# Designing a minibinder against a DUF1257 domain

This site asks a binder to solve several chemical problems at once. An exposed strand edge offers backbone hydrogen bonds, nonpolar side chains lie between that strand and the neighbouring helices, and charged residues line the rim. The target is a DUF1257 domain-containing protein from Leptolyngbyaceae, and the binder is a 91-residue minibinder.

Target sequence: MPPRGHFSTLRTPITDPQLLILSLEQLGLTVEREGDVRGLGQTVKADVVAVLKGDYDIGWSRNADGGFDMIADLWGLSKFQNHEELIKSIYSQYKQNASLI

Starting design: SDEEEIRELLKKIFPDSPEDADEFFDLIMAILNGEAPGEPEEFSKNGITANLFDKNSIILFLTIFQVNYDDYVENADEIFDELKAAIRRYQ

Backbone model:
């Protein structure tokens, strides 16, 4: 269910939702399961949601291939200070946690 | 030129589909040149849906898109860094 107008959906190398949740929590982010991803004027459902300060969130949902797609309003998310660094940190933390298993 | 640099770098991140590289190039150049009408420009190929407004949303998209290359492409970091830098400086 691709979001219209504002939301983007991108494939990621994430496959383990429990490792994703752990990684988000280790970064100090609030996590909701089966929650709403806030965007400009609308929300979409995702399997895992990082609830951010401000009005925009990041979500992930399992795709048909068994991995997870990232869902976010990229315009809105780009308003978050250090948004690039946040994204890089999430995936770096996930890779680190996956390497410990 | 700046446009040619961006186009060539985009071909490197879409190596199997020069048509997708050209389509994405046209989309981001419309945004960067201020030709977008005020609705986000949509790129929707291969299970990716990107809704882009401005330079910052393009940069963020590329950062997310890159995570799929870190494990499979040796020079991915350099390619994406060069592409994002070229986009940031585009006037």
């Amino acid at each position: 269910m691709p979001p219209r107008g504002h939301f983007s959906t991108l494939r990621t190398p994430i496959t383990d939702p429990q490792l994703l949740i752990l990684s988000l929590e280790q970064l100090g982010l609030t996590v909701e399961r089966e929650g709403d991803v806030r965007g400009l004027g609308q929300t979409v459902k995702a399997d895992v949601v990082a609830v951010l300060k401000g009005d925009y969130d990041i979500g992930w949902s399992r795709n048909a291939d068994g991995g997870f797609d990232m869902i976010a309003d990229l315009w809105g998310l780009s308003k978050f200070q250090n948004h690039e660094e946040l994204i890089k940190s999430i995936y770096s933390q996930y890779k680190q946690n996956a390497s410990l298993i | 030129s700046d446009e040619e640099e961006i186009r060539e770098l985009l071909k490197k991140i879409f190596p199997d589909s020069p048509e997708d590289a050209d389509e994405f190039f046209d989309l981001i150049m419309a945004i960067l040149n201020g030709e977008a009408p005020g609705e986000p420009e949509e790129f929707s190929k291969n299970g990716i849906t990107a809704n882009l407004f401005d330079k910052n949303s393009i940069i963020l998209f590329l950062t997310i898109f890159q995570v799929n290359y870190d494990d499979y492409v040796e020079n991915a970091d350099e390619i994406f860094d060069e592409l994002k830098a070229a986009i940031r400086r585009y006037q």

Every structure and outcome here reflects a computational prediction, and none is a laboratory measurement.

At the start, the binder's second strand pairs with the target strand around Ser8 and Thr9. Its third helix lies across target Leu10, Met70, Leu74 and Ile87, and its fourth helix brings positive charges to target Glu84. All mutations are in the binder, and each candidate is built from and compared with the baseline, the best design so far.

1. I64P replaces an isoleucine in the third helix that rests against target Leu10, Met70 and Ile87. Of the two, the starting design is the better predicted binder, and it remains the baseline. The candidate has no reliable docked arrangement, so its contacts cannot be read. Proline lacks the amide hydrogen that a helix needs, and probably distorts this one where it meets the nonpolar patch.

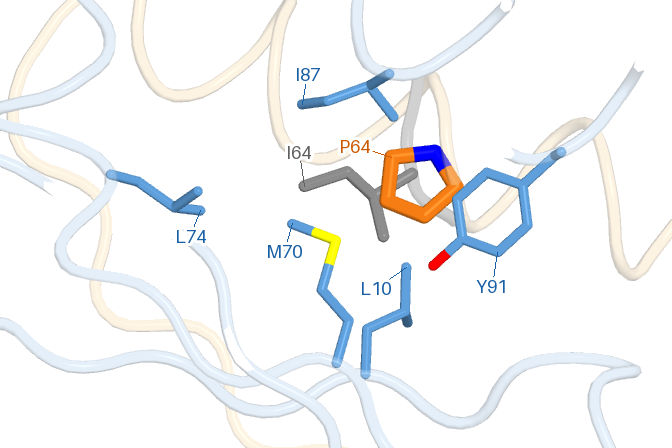
Close-up of I64P near target Leu10, Met70 and Ile87, with the old side chain gray, the new one orange and target residues blue. Here and below, any dashes link polar atoms that lie close in one sampled model; the text goes by what most predictions agree on, which may be fewer bonds.

2. N51V/V73I changes a strand residue and a loop residue. Binder Asn51 lies against target His6 and hydrogen bonds to the Phe7 backbone and, through its own backbone, to Ser8; binder Val73 has no lasting target contact. The pair seems to help predicted binding and enters the baseline. Val51 keeps the His6 and Ser8 contacts while giving up the Phe7 bond, and Ile73 stays off the interface. Valine's preference for strands may steady the paired edge, though neither mutation is tested alone.

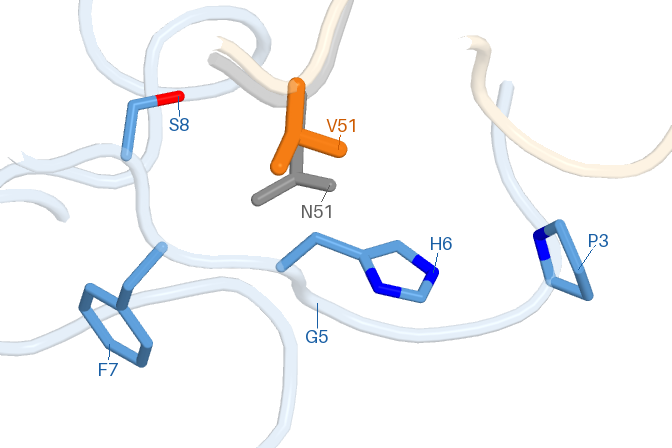
Close-up of N51V with target His6, Phe7 and Ser8.

3. N56D puts a negative charge on the third helix, where the asparagine only grazes target Ser78. The modelled interaction keeps about the strength of the baseline, which stays unchanged. Binder Asp56 and Asp54 both form salt bridges with target Lys79, and Asp54 also hydrogen bonds to target Trp75. Exposed charges are already well satisfied by water, which may be why pairing them brings no net benefit.

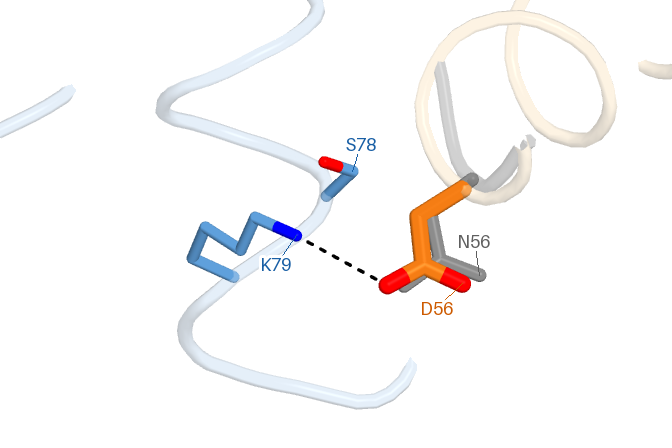
Close-up of N56D with target Ser78 and Lys79.

4. T49N/F53W alters binder Thr49, which pairs backbone to backbone with target Thr9, and the loop residue Phe53, which touches target Pro2, His6 and Trp75. Predicted affinity rises, and both mutations are carried forward. Asn49 preserves the pairing, Trp53 sits against target His6 and Trp75 without Pro2, and binder Gly47 gains a backbone hydrogen bond to target Arg11. The longer strand pairing or the broader aromatic ring could account for the gain.

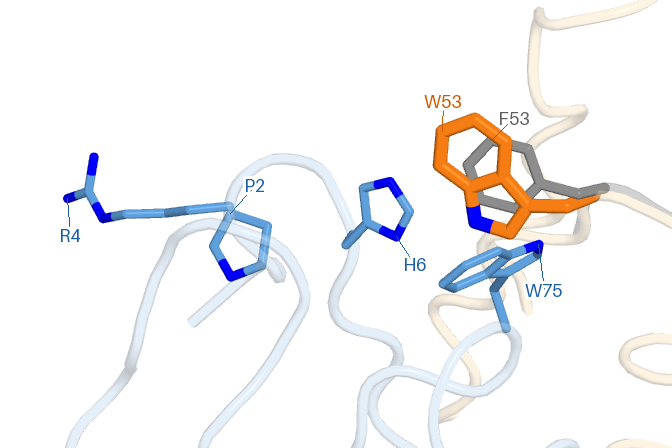
Close-up of F53W with target Pro2, His6 and Trp75.

5. In S57T/V67Q/D81E, the old serine touches target Leu74, the valine touches target Tyr91, and the aspartate has no steady partner. Between this candidate and the baseline, the prediction favors the candidate, which becomes the new baseline. Thr57 reaches target Trp75 as well as Leu74, Gln67 spans target Pro13 and Tyr91, and Glu81 forms a salt bridge with target Lys88. Each side chain is a little larger and may close a small gap, but their contributions cannot be separated.

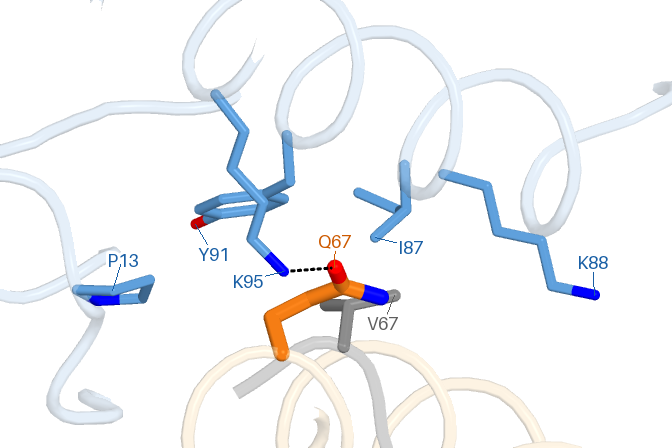
Close-up of V67Q with target Pro13, Tyr91 and Lys95.

6. L52F/Q67F introduces aromatic rings at binder Leu52, which brushes target Leu74, and Gln67, which lies against target Pro13 and Tyr91. The change appears to hurt predicted binding and is dropped. Phe52 finds no stable partner, and Phe67 touches the same residues as the glutamine. Target Glu84 loses its hydrogen bond with binder Thr63 and its contact with binder Ile59, and now lies near the like-charged binder Glu81. The rings may nudge the helices without adding useful packing.

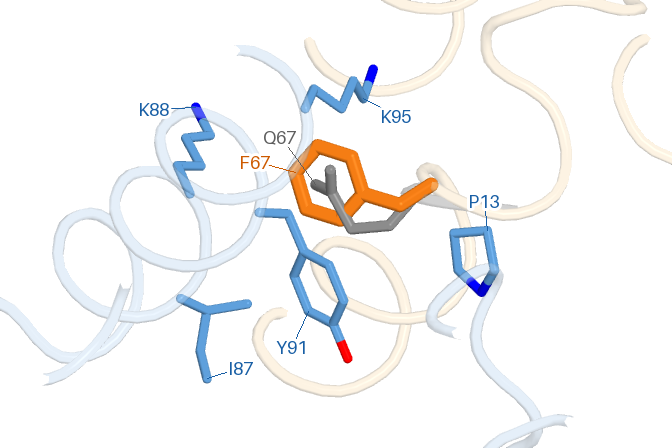
Close-up of Q67F with target Pro13 and Tyr91.

7. L52E/Q67Y/K84H revisits those two positions and also replaces binder Lys84, which forms a salt bridge with target Glu84 while sitting near target Lys88. The predicted interaction loses strength, so the baseline stands. Tyr67 adds contact with target Lys88, but His84 scarcely reaches target Glu84, and Glu52 only skims target His6 and Trp75. The strand pairing also shifts, with binder Gly47 taking over target Thr9 and binder Asn49 moving to target Ser8. Either the lost salt bridge or the altered register could be responsible.

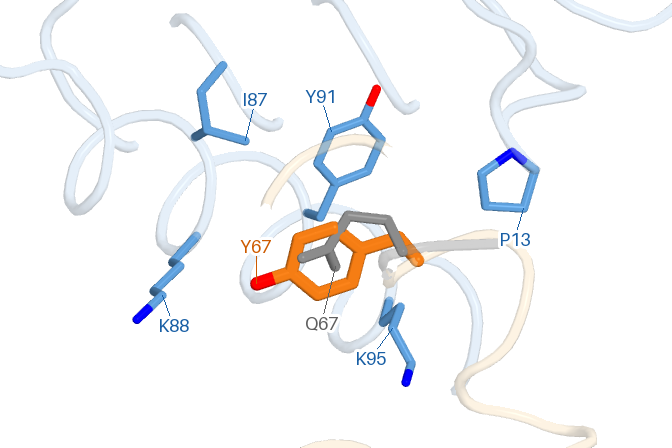
Close-up of Q67Y with target Pro13, Lys88 and Tyr91.

8. E81Y exchanges the glutamate that pairs with target Lys88 for a neutral aromatic residue. Computed affinity stays roughly level, and the baseline keeps its glutamate. Tyr81 makes no persistent target contact. Because this mutation stands alone, it suggests that the salt bridge contributes little, and that the gain in candidate 5 may owe more to the other mutations.

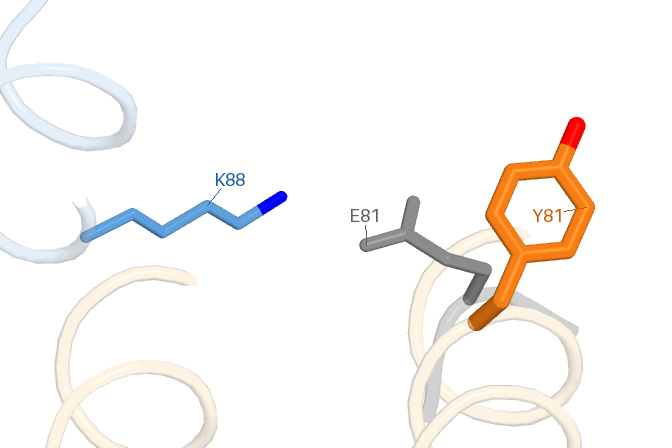
Close-up of E81Y with target Lys88.

9. V51N/W53Y restores asparagine at binder position 51, where valine's backbone bonds to target Ser8, and shrinks the ring that lies against target His6 and Trp75. Neither candidate nor baseline is clearly the better predicted binder, so the baseline is retained. Asn51 touches target His6 and adds a hydrogen bond to Ser8, while Tyr53 keeps target Trp75 and trades His6 for Pro2. Binder Pro40 also meets target His6. This corner seems to accept alternative arrangements, although the mutations could be offsetting each other.

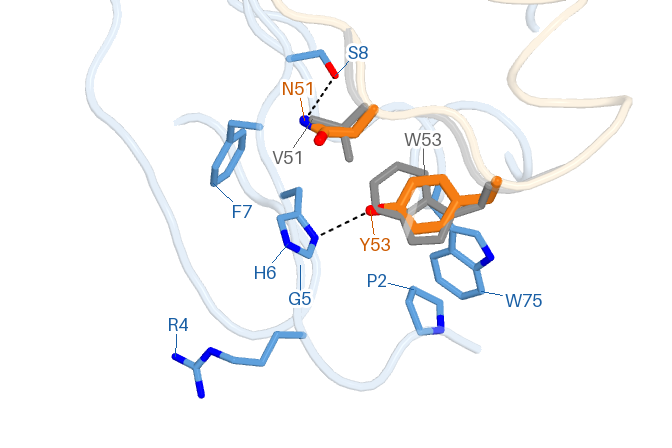
Close-up of V51N/W53Y with target Pro2, His6, Ser8 and Trp75.

10. A50N/K84V changes a strand alanine in faint contact with target Ser8 and the binder lysine paired with target Glu84. In the prediction the change seems to hurt, and it is not kept. Asn50 reaches target Leu10, but Val84 leaves the interface. Target Glu84 also loses binder Ile59 and Thr63, and the bridge from binder Glu81 to target Lys88 disappears. A polar amide beside a leucine and a dismantled charge network are both plausible costs.

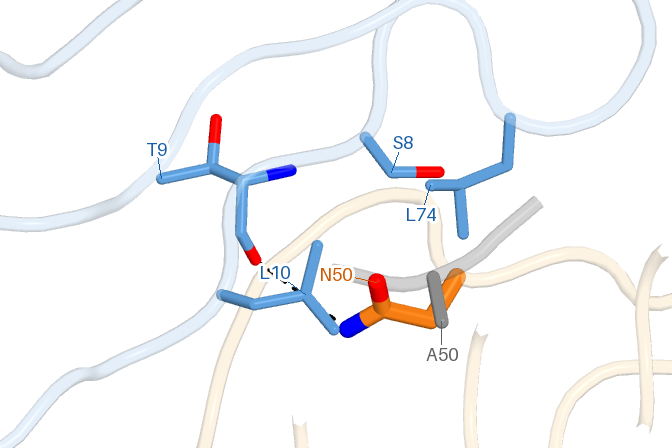
Close-up of A50N with target Ser8 and Leu10.

11. F61I/Q67M/D70M replaces binder Phe61, which touches target Leu10, Gln67, which meets target Pro13 and Tyr91, and Asp70, which forms a salt bridge with target Lys95. The modelled interaction weakens, leaving the baseline in place. Ile61 contacts target Leu10 and Leu74, Met67 swaps target Pro13 for Lys88, and the new methionine at binder position 70 has no steady partner. Binder Ile64 also loses target Ile87. The added nonpolar character apparently fails to repay a lost salt bridge and altered central packing.

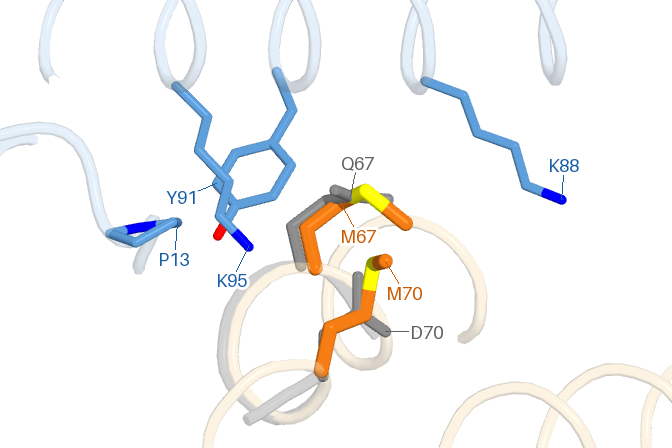
Close-up of Q67M/D70M with target Pro13, Lys88, Tyr91 and Lys95.

12. T57D/I64V/E81W alters the threonine beside target Leu74 and Trp75, the isoleucine on target Leu10, Met70 and Ile87, and the glutamate paired with target Lys88. Predicted affinity holds about level, and none of the mutations is adopted. Val64 keeps the isoleucine's partners, suggesting that a slightly smaller branched side chain still fits. Asp57 gives up target Leu74 but hydrogen bonds to Ser78 and the Trp75 backbone, which may compensate. Trp81 makes no lasting contact, further evidence that the bridge is dispensable.

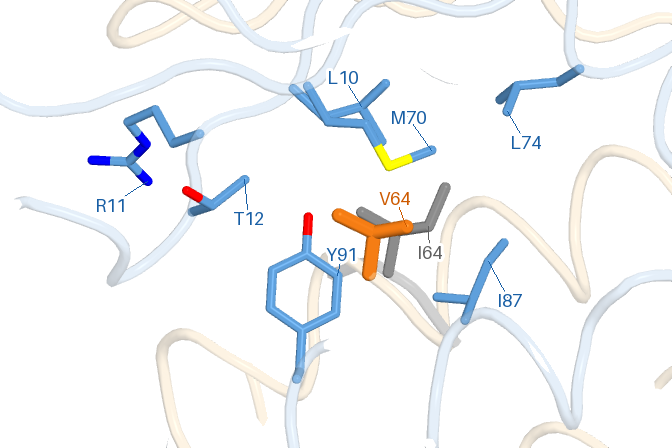
Close-up of I64V with target Leu10, Met70 and Ile87.

13. F61W/I64Y/E81R enlarges binder Phe61 and Ile64, which share target Leu10, and reverses the charge facing target Lys88. Of the two designs, the baseline is by far the better predicted binder and is kept. Trp61 touches target Leu10 and Leu74, and Tyr64 retains target Leu10, Met70 and Ile87. Arg81 has no steady partner, and binder Gln67 loses target Pro13. These contacts do not explain so large a drop, though crowding by the bulky rings or burial of the tyrosine hydroxyl might.

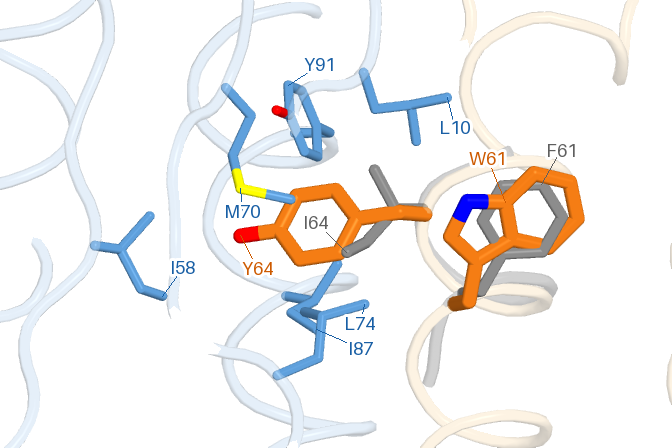
Close-up of F61W/I64Y with target Leu10, Met70, Leu74 and Ile87.

14. A50L/I64K lengthens the alanine that grazes target Ser8 and puts a charge in place of the isoleucine on target Leu10, Met70 and Ile87. The change seems to hurt predicted binding severely and is discarded. No dependable binding geometry emerges. Burying a lysine among nonpolar side chains is the likeliest cause, since its charge would lose water without gaining a partner, but Leu50 may also crowd the strand.

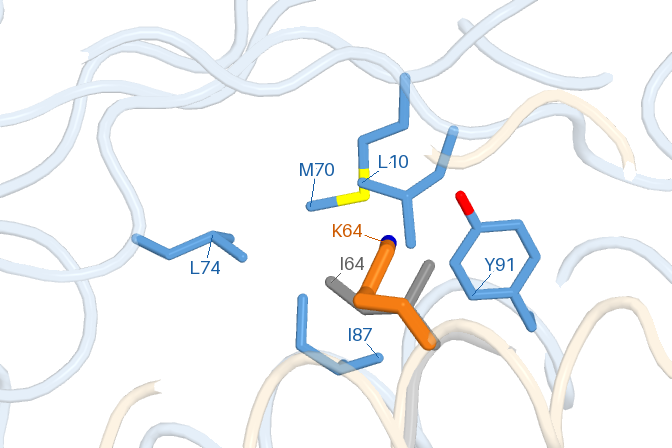
Close-up of I64K, with the candidate laid onto the baseline's pose, beside target Leu10, Met70 and Ile87.

15. N49T/Q67I/I73G changes the asparagine paired with target Thr9, the glutamine on target Pro13 and Tyr91, and a loop isoleucine away from the interface. The computed interaction loses strength against the baseline, which carries on. Thr49 and Ile67 keep the old contacts, and Gly73 remains off the target. Binder Thr63, however, loses its hydrogen bond to target Glu84 and its contact with target Ile87. A small helix shift or a looser loop could be involved, but the mutated residues' own contacts give no answer.

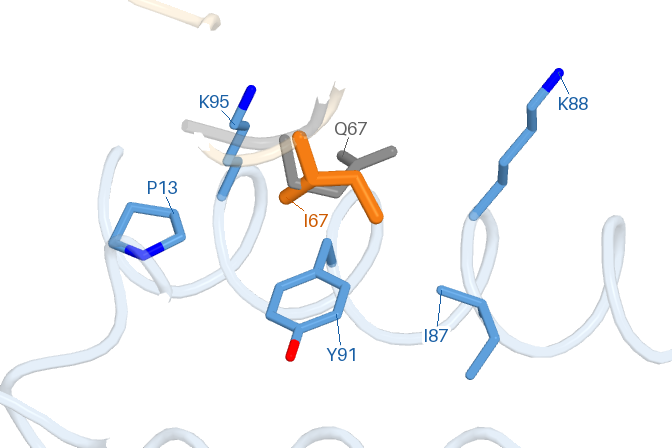
Close-up of Q67I with target Pro13 and Tyr91.

16. V51N/T57L replaces the valine whose backbone bonds to target Ser8 and the threonine against target Leu74 and Trp75. Predicted affinity falls, and the baseline is unchanged. Leu57 extends to target Ser78, but the binder shifts position: Asn51 loses its target contact, Asn49 parts from target Thr9, and Trp53 leaves target His6 and Trp75. Asn51 is tolerated in candidate 9, so the larger leucine is the more likely culprit, perhaps levering the strand away.

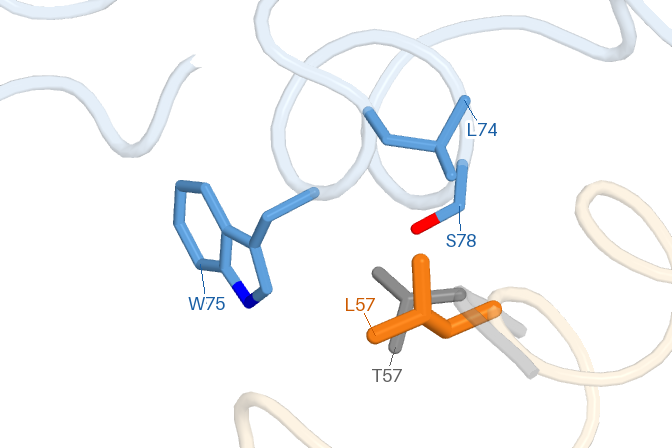
Close-up of T57L with target Leu74, Trp75 and Ser78.

17. L60A/Q67H trims a leucine nestled among target Leu74, Leu77, Ser78 and His83, and replaces the glutamine on target Pro13 and Tyr91. The prediction picks the baseline as the better binder, so neither mutation is kept. His67 retains the glutamine's partners, while Ala60 makes only glancing contacts and no longer reaches target Leu77. The emptied pocket is the most natural explanation, although a cost from the histidine cannot be excluded.

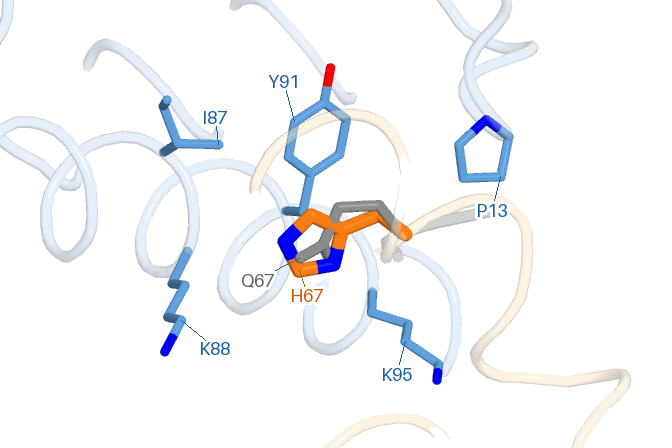
Close-up of Q67H with target Pro13 and Tyr91.

18. A50V adds two methyl groups to the strand alanine that lightly touches target Ser8. The mutation seems to help predicted binding and joins the baseline. Val50 fits against target Ser8 and Leu10, and binder Gln67 gains a hydrogen bond to target Lys95 involving the backbone. Valine probably suits this position because it favors strand geometry and fills a small nonpolar gap. Asparagine and leucine here appear in losing candidates, though each alongside another suspect mutation.

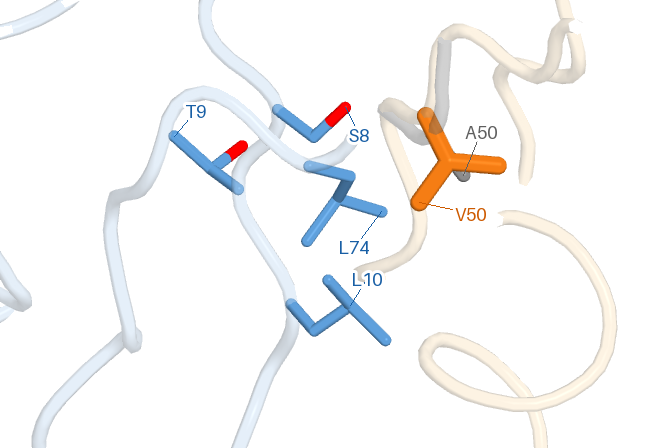
Close-up of A50V with target Ser8 and Leu10.

19. I59L moves the branch point of a helix residue that just brushes target Glu84. The predicted interaction keeps essentially the same strength, and the baseline retains isoleucine. Leu59 has no consistent target contact. The position seems too peripheral for this small change of shape to matter.

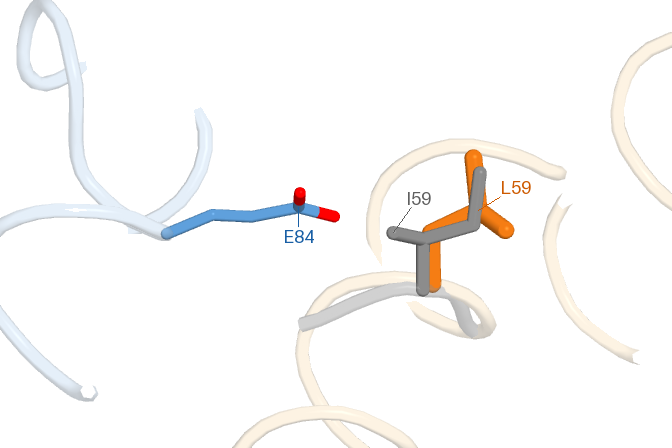
Close-up of I59L with target Glu84.

The best design overall is candidate 18, which carries T49N/A50V/N51V/F53W/S57T/V67Q/V73I/D81E. Its interface is confidently modelled, and it is predicted to bind far better than the starting design.

Final design: SDEEEIRELLKKIFPDSPEDADEFFDLIMAILNGEAPGEPEEFSKNGINVVLWDKNTIILFLTIFQQNYDDYIENADEIFEELKAAIRRYQ

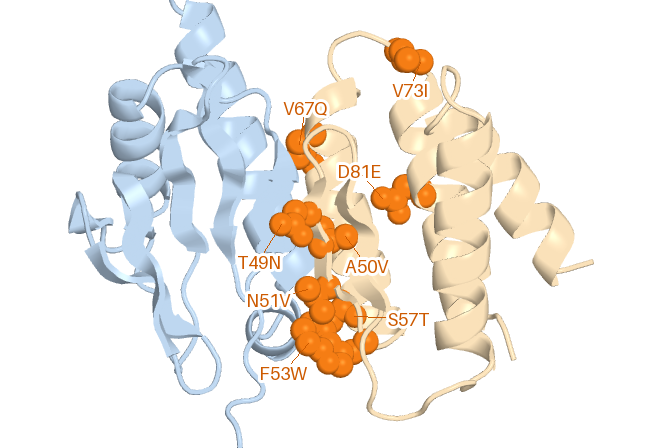
The whole final complex, with the target pale blue, the binder pale orange and the side chains that differ from the start shown as orange spheres.

The predictions favor a binder that pairs with the target's strand edge and fills the adjoining nonpolar patch with closely sized side chains. Binder Gly47, Asn49 and Val51 make backbone bonds to target Arg11, Thr9 and Ser8, with binder Asn68 also bonding to the Arg11 backbone. Valine at binder position 50, against target Leu10, is the only gain traced to a single mutation. An aromatic ring at binder position 53 covers target Trp75, and a compact residue at 57 fits beside it.

On the third helix, the favored arrangement keeps Leu60 in the pocket around target Leu74 and Leu77, Phe61 on target Leu10, and isoleucine or perhaps valine at 64 against target Leu10, Met70 and Ile87. Glutamine is the safest choice at binder position 67, beside target Tyr91: every replacement for it appears in a losing candidate, although never alone. At the rim, the predictions support keeping binder Lys84, accompanied by Arg88, opposite target Glu84, and binder Asp70 opposite target Lys95. Salt bridges from binder positions 56 and 81 appear to add little.

The predictions disfavor proline at binder position 64 and, with less certain attribution, a charge or large ring there, extra bulk at 57 or 61, and a cavity at 60. Added contacts are poor evidence of improvement at this site, especially when they come with a disturbed strand pairing.